Student: The target is a DUF4258 domain-containing protein from the DPANN group: MYDLESCELQASKHFRNKYMKKWNWDYKDLRDALREANVEKVGKNKFEAFLKGKEGSKKVIFVFYPEFETIFAISGAEGD

The starting binder is a nanobody: EVQLVESGGGLVQAGGSLRLFCAASGFTNSNPSMAWLRQAPGKRREWVAYIRGDGRTFYADSVRDRFTISRDNAKNTVSLQMNSLKPEDTAIYFCAALSISSRYIYTVEDLFGHWGQGTQVTVSS

Folding the sequences together gives this model.
């Protein structure tokens, strides 16, 4: 399992331009969100982070490569 | 347009050293994360060394303490110093840059959207 605080966070162009822009998130916001999220492993290196807030639910789809100590956010979703 | 061009490959005796270079151009940021990967005959391409935008470096177990990845920002190059070379290091070596546009990532190779053409390294006994 990853140690969120020691990981670098990276985001795909898709996640930055569609979800981070819409949510008005910078990388500190992304780290805070991943810290609070309910995270499910959905593949070998693939995870889904589920967040609930006042303005509805959000999901961050990410991959983690321990070899690089890096989390790569690749997509997201809104709602349930 | 992003371009990566590898150089420095060749034939070397076991125990010898070789330095590979990757000239990078066309990037909009100054410190893209970069990797060296290699493909030996009949094998899958494998990750060898990775340098993050913050300068931290990572290595596959098979090359740890023998290979060193480094970056020269003034020349926009990434290099791979390879010491104590073994015949098992024989492969085509590729320079690659992190660029994630796919919503599907199945292998570490999928993290890299830009690739050079490769340079051959042959280590003889």
């Amino acid at each position: 399992m990853y140690d969120l605080e020691s990981c670098e966070l990276q985001a795909s162009k898709h996640f930055r331009n569609k979800y981070m822009k819409k949510w008005n998130w910078d990388y500190k916001d992304l780290r805070d969100a991943l810290r609070e999220a309910n995270v499910e492993k959905v593949g070998k290196n693939k995870f889904e982070a589920f967040l609930k807030g006042k303005e509805g639910s959000k999901k961050v789809i990410f991959v983690f490569y321990p070899e690089f100590e890096t989390i790569f956010a690749i997509s997201g979703a809104e709602g349930d | 347009e992003v371009q990566l061009v590898e150089s420095g490959g060749g034939l070397v005796q076991a125990g010898g050293s070789l330095r590979l270079f990757c000239a990078a151009s066309g990037f909009t940021n100054s410190n893209p994360s970069m990797a060296w990967l290699r493909q030996a005959p009949g094998k899958r391409r494998e990750w060898v060394a990775y340098i993050r935008g913050d300068g931290r470096t990572f290595y596959a177990d098979s090359v740890r303490d023998r290979f060193t990845i480094s970056r020269d920002n003034a020349k926009n190059t990434v290099s791979l110093q390879m010491n104590s070379l073994k015949p098992e290091d024989t492969a085509i070596y590729f320079c690659a840059a992190l660029s994630i546009s796919s919503r599907y990532i199945y292998t570490v190779e999928d993290l890299f959207g830009h690739w050079g053409q490769g340079t051959q390294v042959t280590v003889s006994s």

All structures and binding effects here are computed predictions, not measurements.

Is the interaction likely to be reinforced by I105V+V108I, numbering each chain sequentially?

Tutor: Yes, likely reinforced, and this design becomes the baseline. In the binder's CDR3, position 105 loses a carbon but still meets target V63 and Y65, while 108 gains one against target Y65 and F68. The hydrophobic fit may be better, though neither mutation can be credited alone.

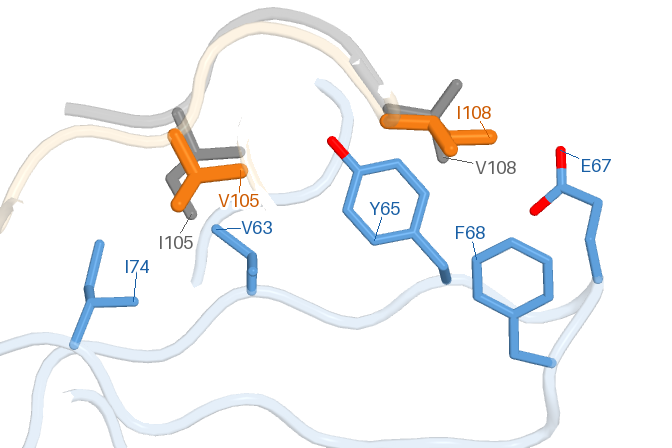
I105V+V108I by target V63, Y65 and F68, with old side chains gray, new ones orange and target residues blue. These views use one predicted model apiece and draw its polar contacts as dashes; the description keeps to bonds found in a majority of the models.

Student: What happens to binding with R56Y+L98E?

Tutor: Predicted binding decreases sharply, so the baseline stands. Binder R56, in CDR2, forms a salt bridge with target E69, and L98, in CDR3, rests against target Q10 and F72. The mutant has no reliable pose; losing the charge pair or putting an acid against an aromatic ring could be responsible.

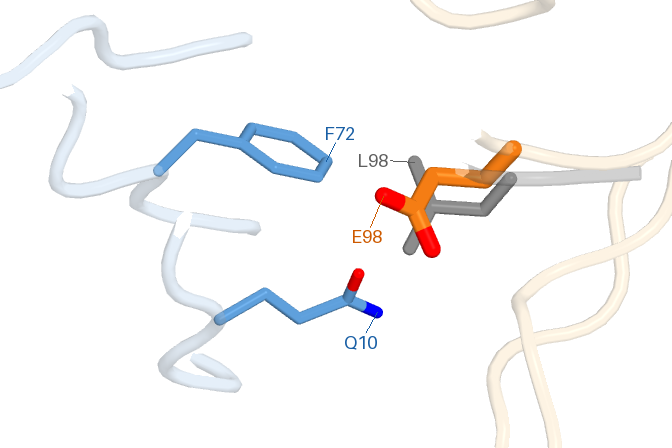
L98E beside target Q10 and F72.

Student: What does L98Y do to affinity?

Tutor: It greatly reduces predicted affinity. Leucine's fit against target Q10 and F72 gives way to an uncertain pose. Since this mutation comes alone, I infer that the spot suits leucine's shape much better than a larger ring.

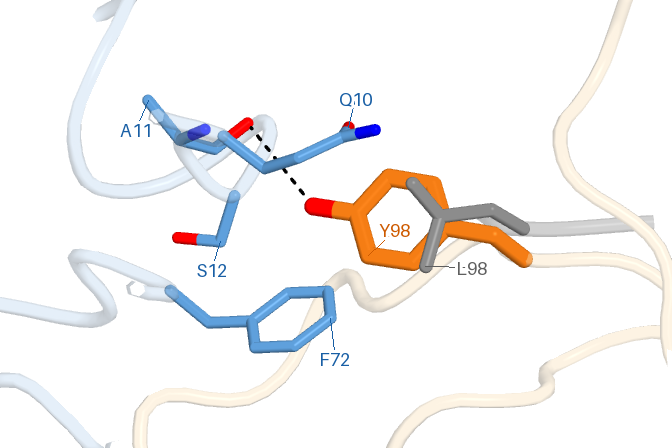
L98Y near target Q10, A11, S12 and F72.

Student: Is R52L expected to keep, gain or lose binding?

Tutor: It is likely to lose a great deal. In CDR2, binder R52 lies against target E8, pairs with its charge and hydrogen-bonds to the backbone of target E69. Leucine offers neither that reach nor those polar groups, which may be why no dependable pose emerges.

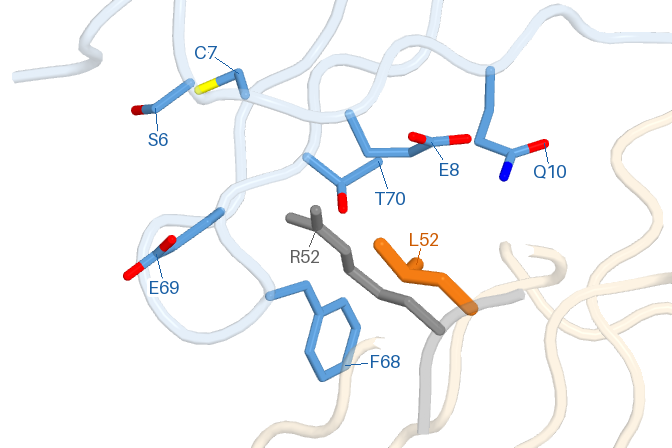
R52L near target E8, E69 and T70.

Student: Is F58Y+S102D a better binder than the baseline?

Tutor: No, they are predicted to be on par, and neither mutation is kept. In CDR2, Y58 preserves the packing against target E67, F68 and E69 and adds a hydrogen bond to E69. Position 102, in CDR3, only grazes target S12, and now H14 and I74 too. Binder S33 and Y50 gain hydrogen bonds to target E8, while binder R52 trades its E8 salt bridge for a hydrogen bond to target S6's backbone. These changes may cancel.

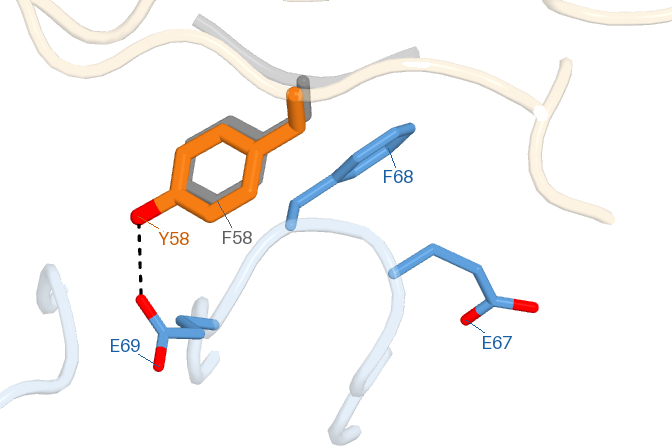
F58Y against target E67, F68 and E69.

Student: Is the interaction likely to be reinforced by S33N+L98R?

Tutor: No, likely badly undermined. Binder S33, in CDR1, only brushes target E8 and Q10, whereas L98 sits against target Q10 and F72. The mutant cannot be placed with confidence. Burying a charge at 98 is a plausible cause, but N33 may contribute.

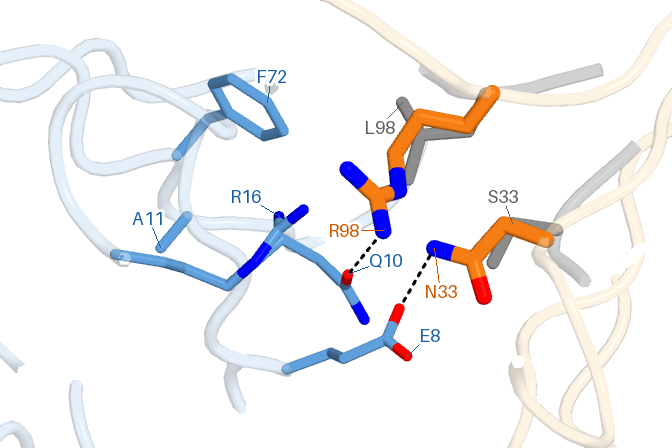
S33N+L98R near target E8, Q10 and F72.

Student: What happens to binding with R52H+V105L?

Tutor: Modelled binding decreases. H52 still touches target E8, but replaces the salt bridge and E69 backbone bond with hydrogen bonds to target T70 and the F68 backbone. L105 keeps target V63 and leaves Y65 for F72 and I74. Binder S33, Y50 and R56 also gain hydrogen bonds, so added bonds need not mean a better design.

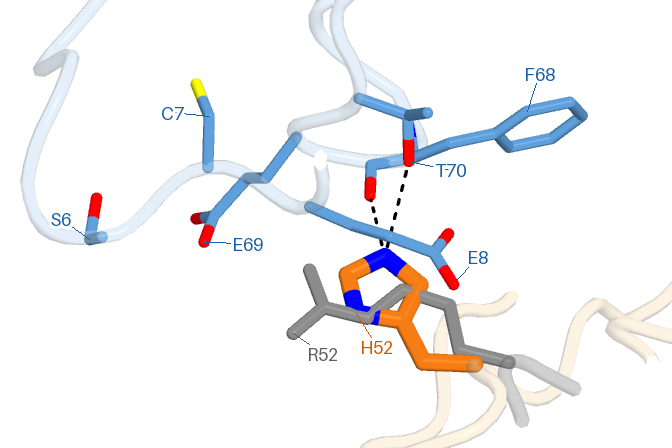
R52H near target E8, F68, E69 and T70.

Student: What does R103E do to affinity?

Tutor: It leaves predicted affinity about the same and is not adopted. Either side chain at this CDR3 position lies against target H14, suggesting that charge matters little there.

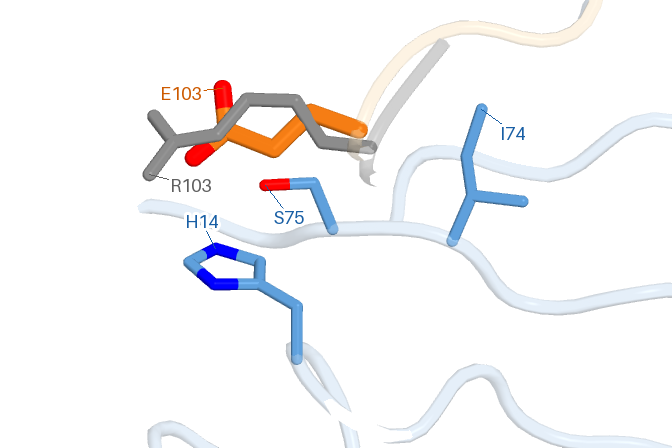
R103E by target H14, I74 and S75.

Student: Is S101E expected to keep, gain or lose binding?

Tutor: It is likely to gain, and it joins the baseline. At this CDR3 position, serine and glutamate both make only glancing contact with target K13. Attraction between the acid and the lysine is a reasonable inference, though these contacts do not establish it.

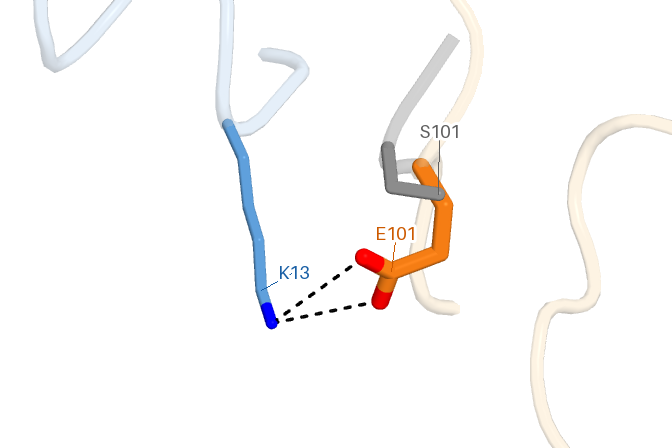
S101E beside target K13.

Student: Is R52Y+R103Q a better binder than the baseline?

Tutor: No, it is predicted to be much poorer. Y52 stays against target E8 but swaps arginine's polar contacts for the same hydrogen bonds histidine makes. Q103 keeps target H14 and adds a hydrogen bond to target S75, while binder V105 shifts from target Y65 to I74. Given the earlier designs, losing R52 is the likelier cause.

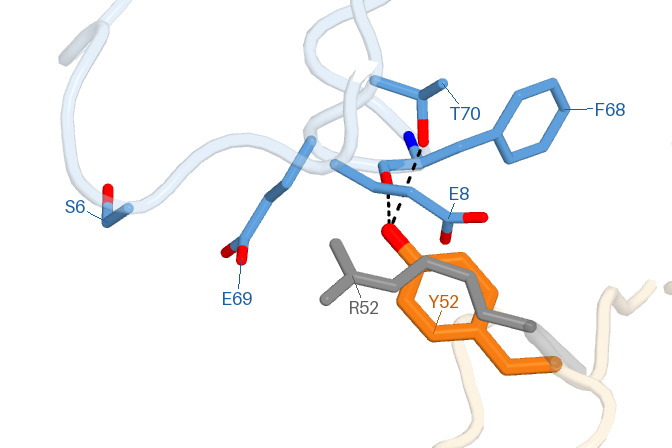
R52Y near target E8, F68 and T70.

Student: Is the interaction likely to be reinforced by I100E?

Tutor: No, likely severely undermined. Binder I100, in CDR3, nestles against target S12 and F72, and its backbone hydrogen-bonds to that of target K13. Glutamate yields no trustworthy pose, perhaps because its charge is costly to bury beside F72.

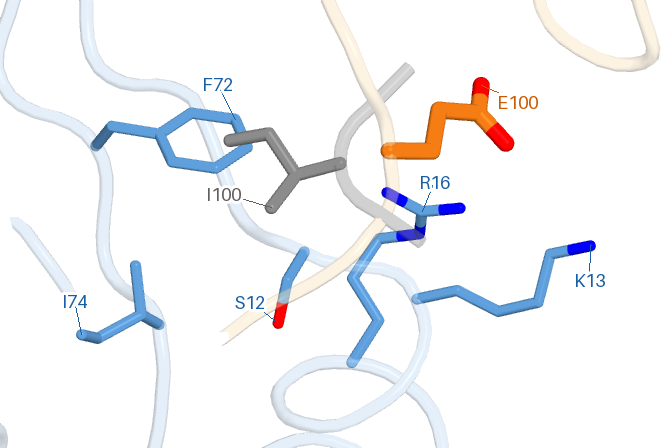
I100E among target S12, K13 and F72.

Student: What happens to binding with F58Y alone?

Tutor: Predicted binding stays put, so the baseline keeps F58. The ring still covers target E67, F68 and E69, and again adds a hydrogen bond to E69. Binder Y50 bonds to target E8, while binder R52 exchanges its salt bridge for a bond to target S6's backbone. The new hydroxyl seems to bring no net benefit.

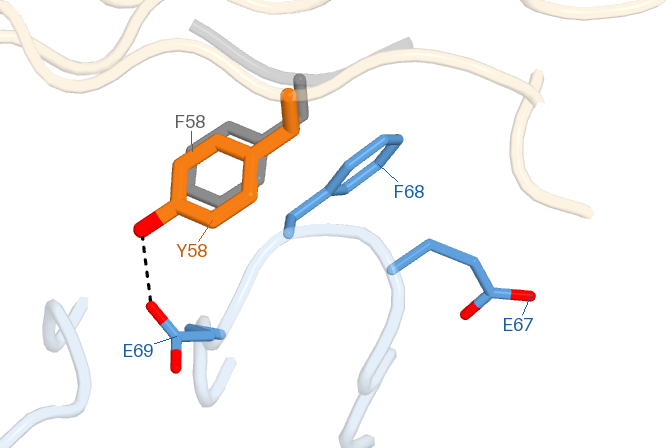
F58Y alongside target E67, F68 and E69.

Student: What does L98M+R103H do to affinity?

Tutor: It reduces computed affinity steeply. Yet M98 retains target Q10 and F72, H103 retains target H14, and binder F112 now reaches target F68, so the contacts do not explain the drop. Because 103 tolerates glutamate, I suspect the loss of leucine's branched shape, though this design cannot separate the two.

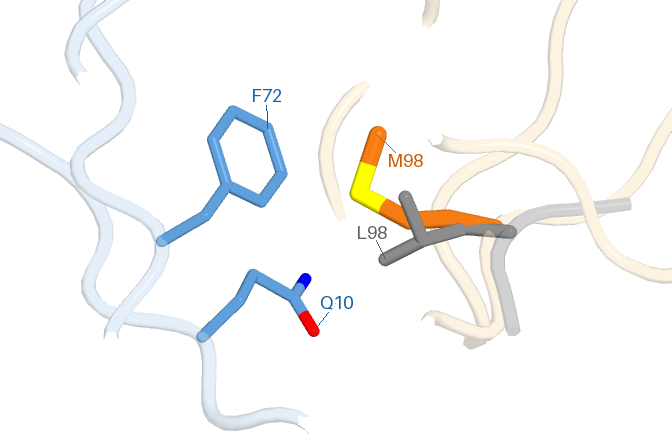
L98M against target Q10 and F72.

Student: Is S33P+R56K expected to keep, gain or lose binding?

Tutor: It is likely to gain, and both mutations enter the baseline. P33 settles against target Q10, which serine hardly reaches, and K56 preserves the salt bridge to target E69. The backbones of binder G53 and D54 now hydrogen-bond to target E8, which loses its salt bridge with binder R52. Proline's packing or rigidity may help, but neither mutation is isolated.

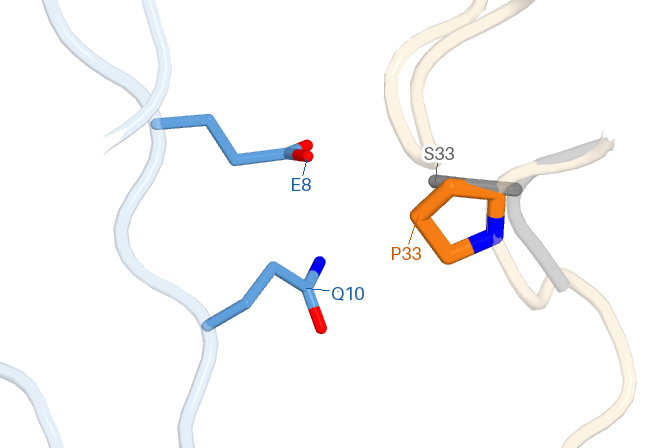
S33P beside target E8 and Q10.

Student: Is Y106P+L111I a better binder than the baseline?

Tutor: No, it is expected to be far poorer. In CDR3, P106 makes a backbone hydrogen bond to target Y65, which the old tyrosine only skims. I111 keeps target Y65 and F68 but loses F72. Binder R52, V105 and I108 gain contacts with target E69, K46 and E67, respectively. The lost F72 packing, or proline's constraint on the loop, may outweigh those gains.

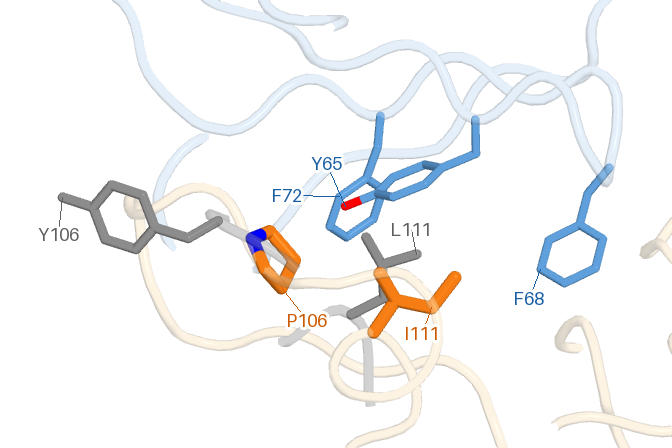
Y106P+L111I by target Y65, F68 and F72.

Student: Is the interaction likely to be reinforced by Y104L+V105Y?

Tutor: No, likely greatly undermined. Position 104, in CDR3, goes from no stable contact to a faint one with target I74, and 105 gives up target V63 for a light touch on Y65. Binder E101 loses the salt bridge it has with target K13 in the baseline, and binder L111 loses target F68. A bulky ring at 105 may displace the loop.

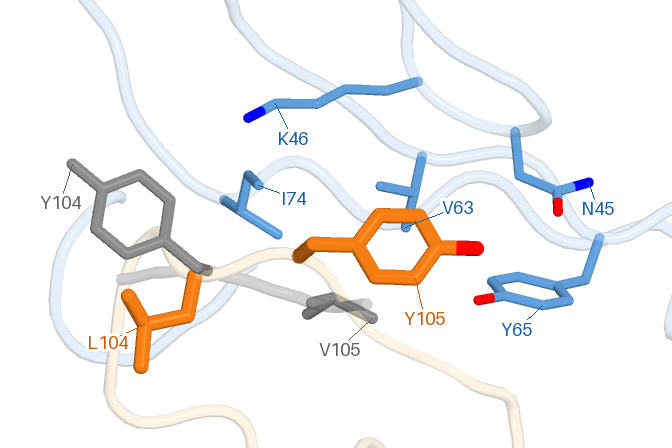
Y104L+V105Y near target V63, Y65 and I74.

Student: What happens to binding with Y50H+E101Y?

Tutor: Predicted binding decreases heavily. Position 50, in CDR2, still meets target F68, now joined by binder F112. Y101 stays against target K13 but cannot form glutamate's salt bridge. That loss may matter, as may the smaller ring at 50.

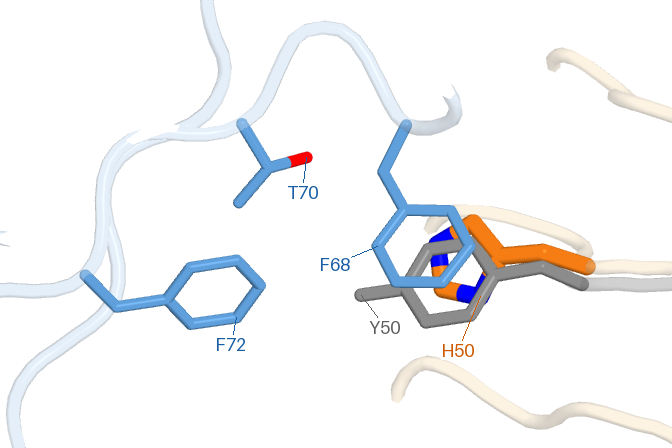
Y50H near target F68, T70 and F72.

Student: Which design is best overall?

Tutor: The one carrying S33P+R56K+S101E+I105V+V108I. It is predicted to bind far better than the start, with a confidently modelled interface.

Its sequence is: EVQLVESGGGLVQAGGSLRLFCAASGFTNSNPPMAWLRQAPGKRREWVAYIRGDGKTFYADSVRDRFTISRDNAKNTVSLQMNSLKPEDTAIYFCAALSIESRYVYTIEDLFGHWGQGTQVTVSS

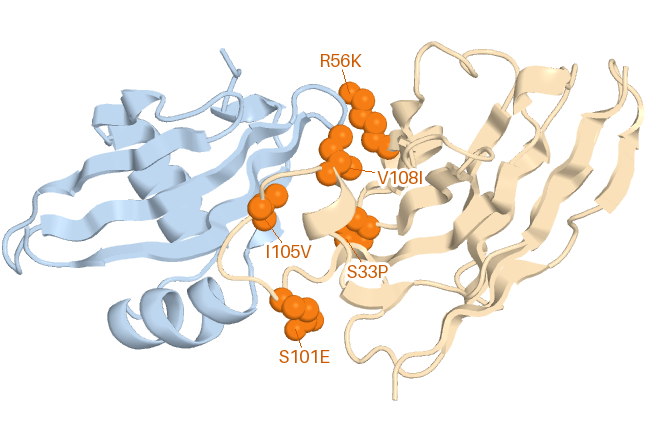
The final complex, with the target pale blue, the binder pale orange and mutated side chains as orange spheres.

Student: What does this target want from a binder?

Tutor: The predictions favor closely fitted aliphatic side chains in CDR3: binder L98, I100 and L111 around target F72, I108 and L111 on target Y65 and F68, and a small V105 on target V63. The binder's aromatic Y50, F58 and framework W47 also gather around target F68.

Around that patch, they favor arginine at binder 52, even without its salt bridge, a positive charge at 56 facing target E69, and glutamate at 101 facing target K13. Proline at 33, against target Q10, is favored together with K56.

They disfavor replacing binder L98 or R52 and putting a charge at 100. Designs that enlarge 105, or combine P106 with I111, also fare worse, though that evidence comes from paired mutations. Tyrosine at 58 and glutamate at 103 are tolerated, but extra hydrogen bonds alone bring no dependable predicted gain.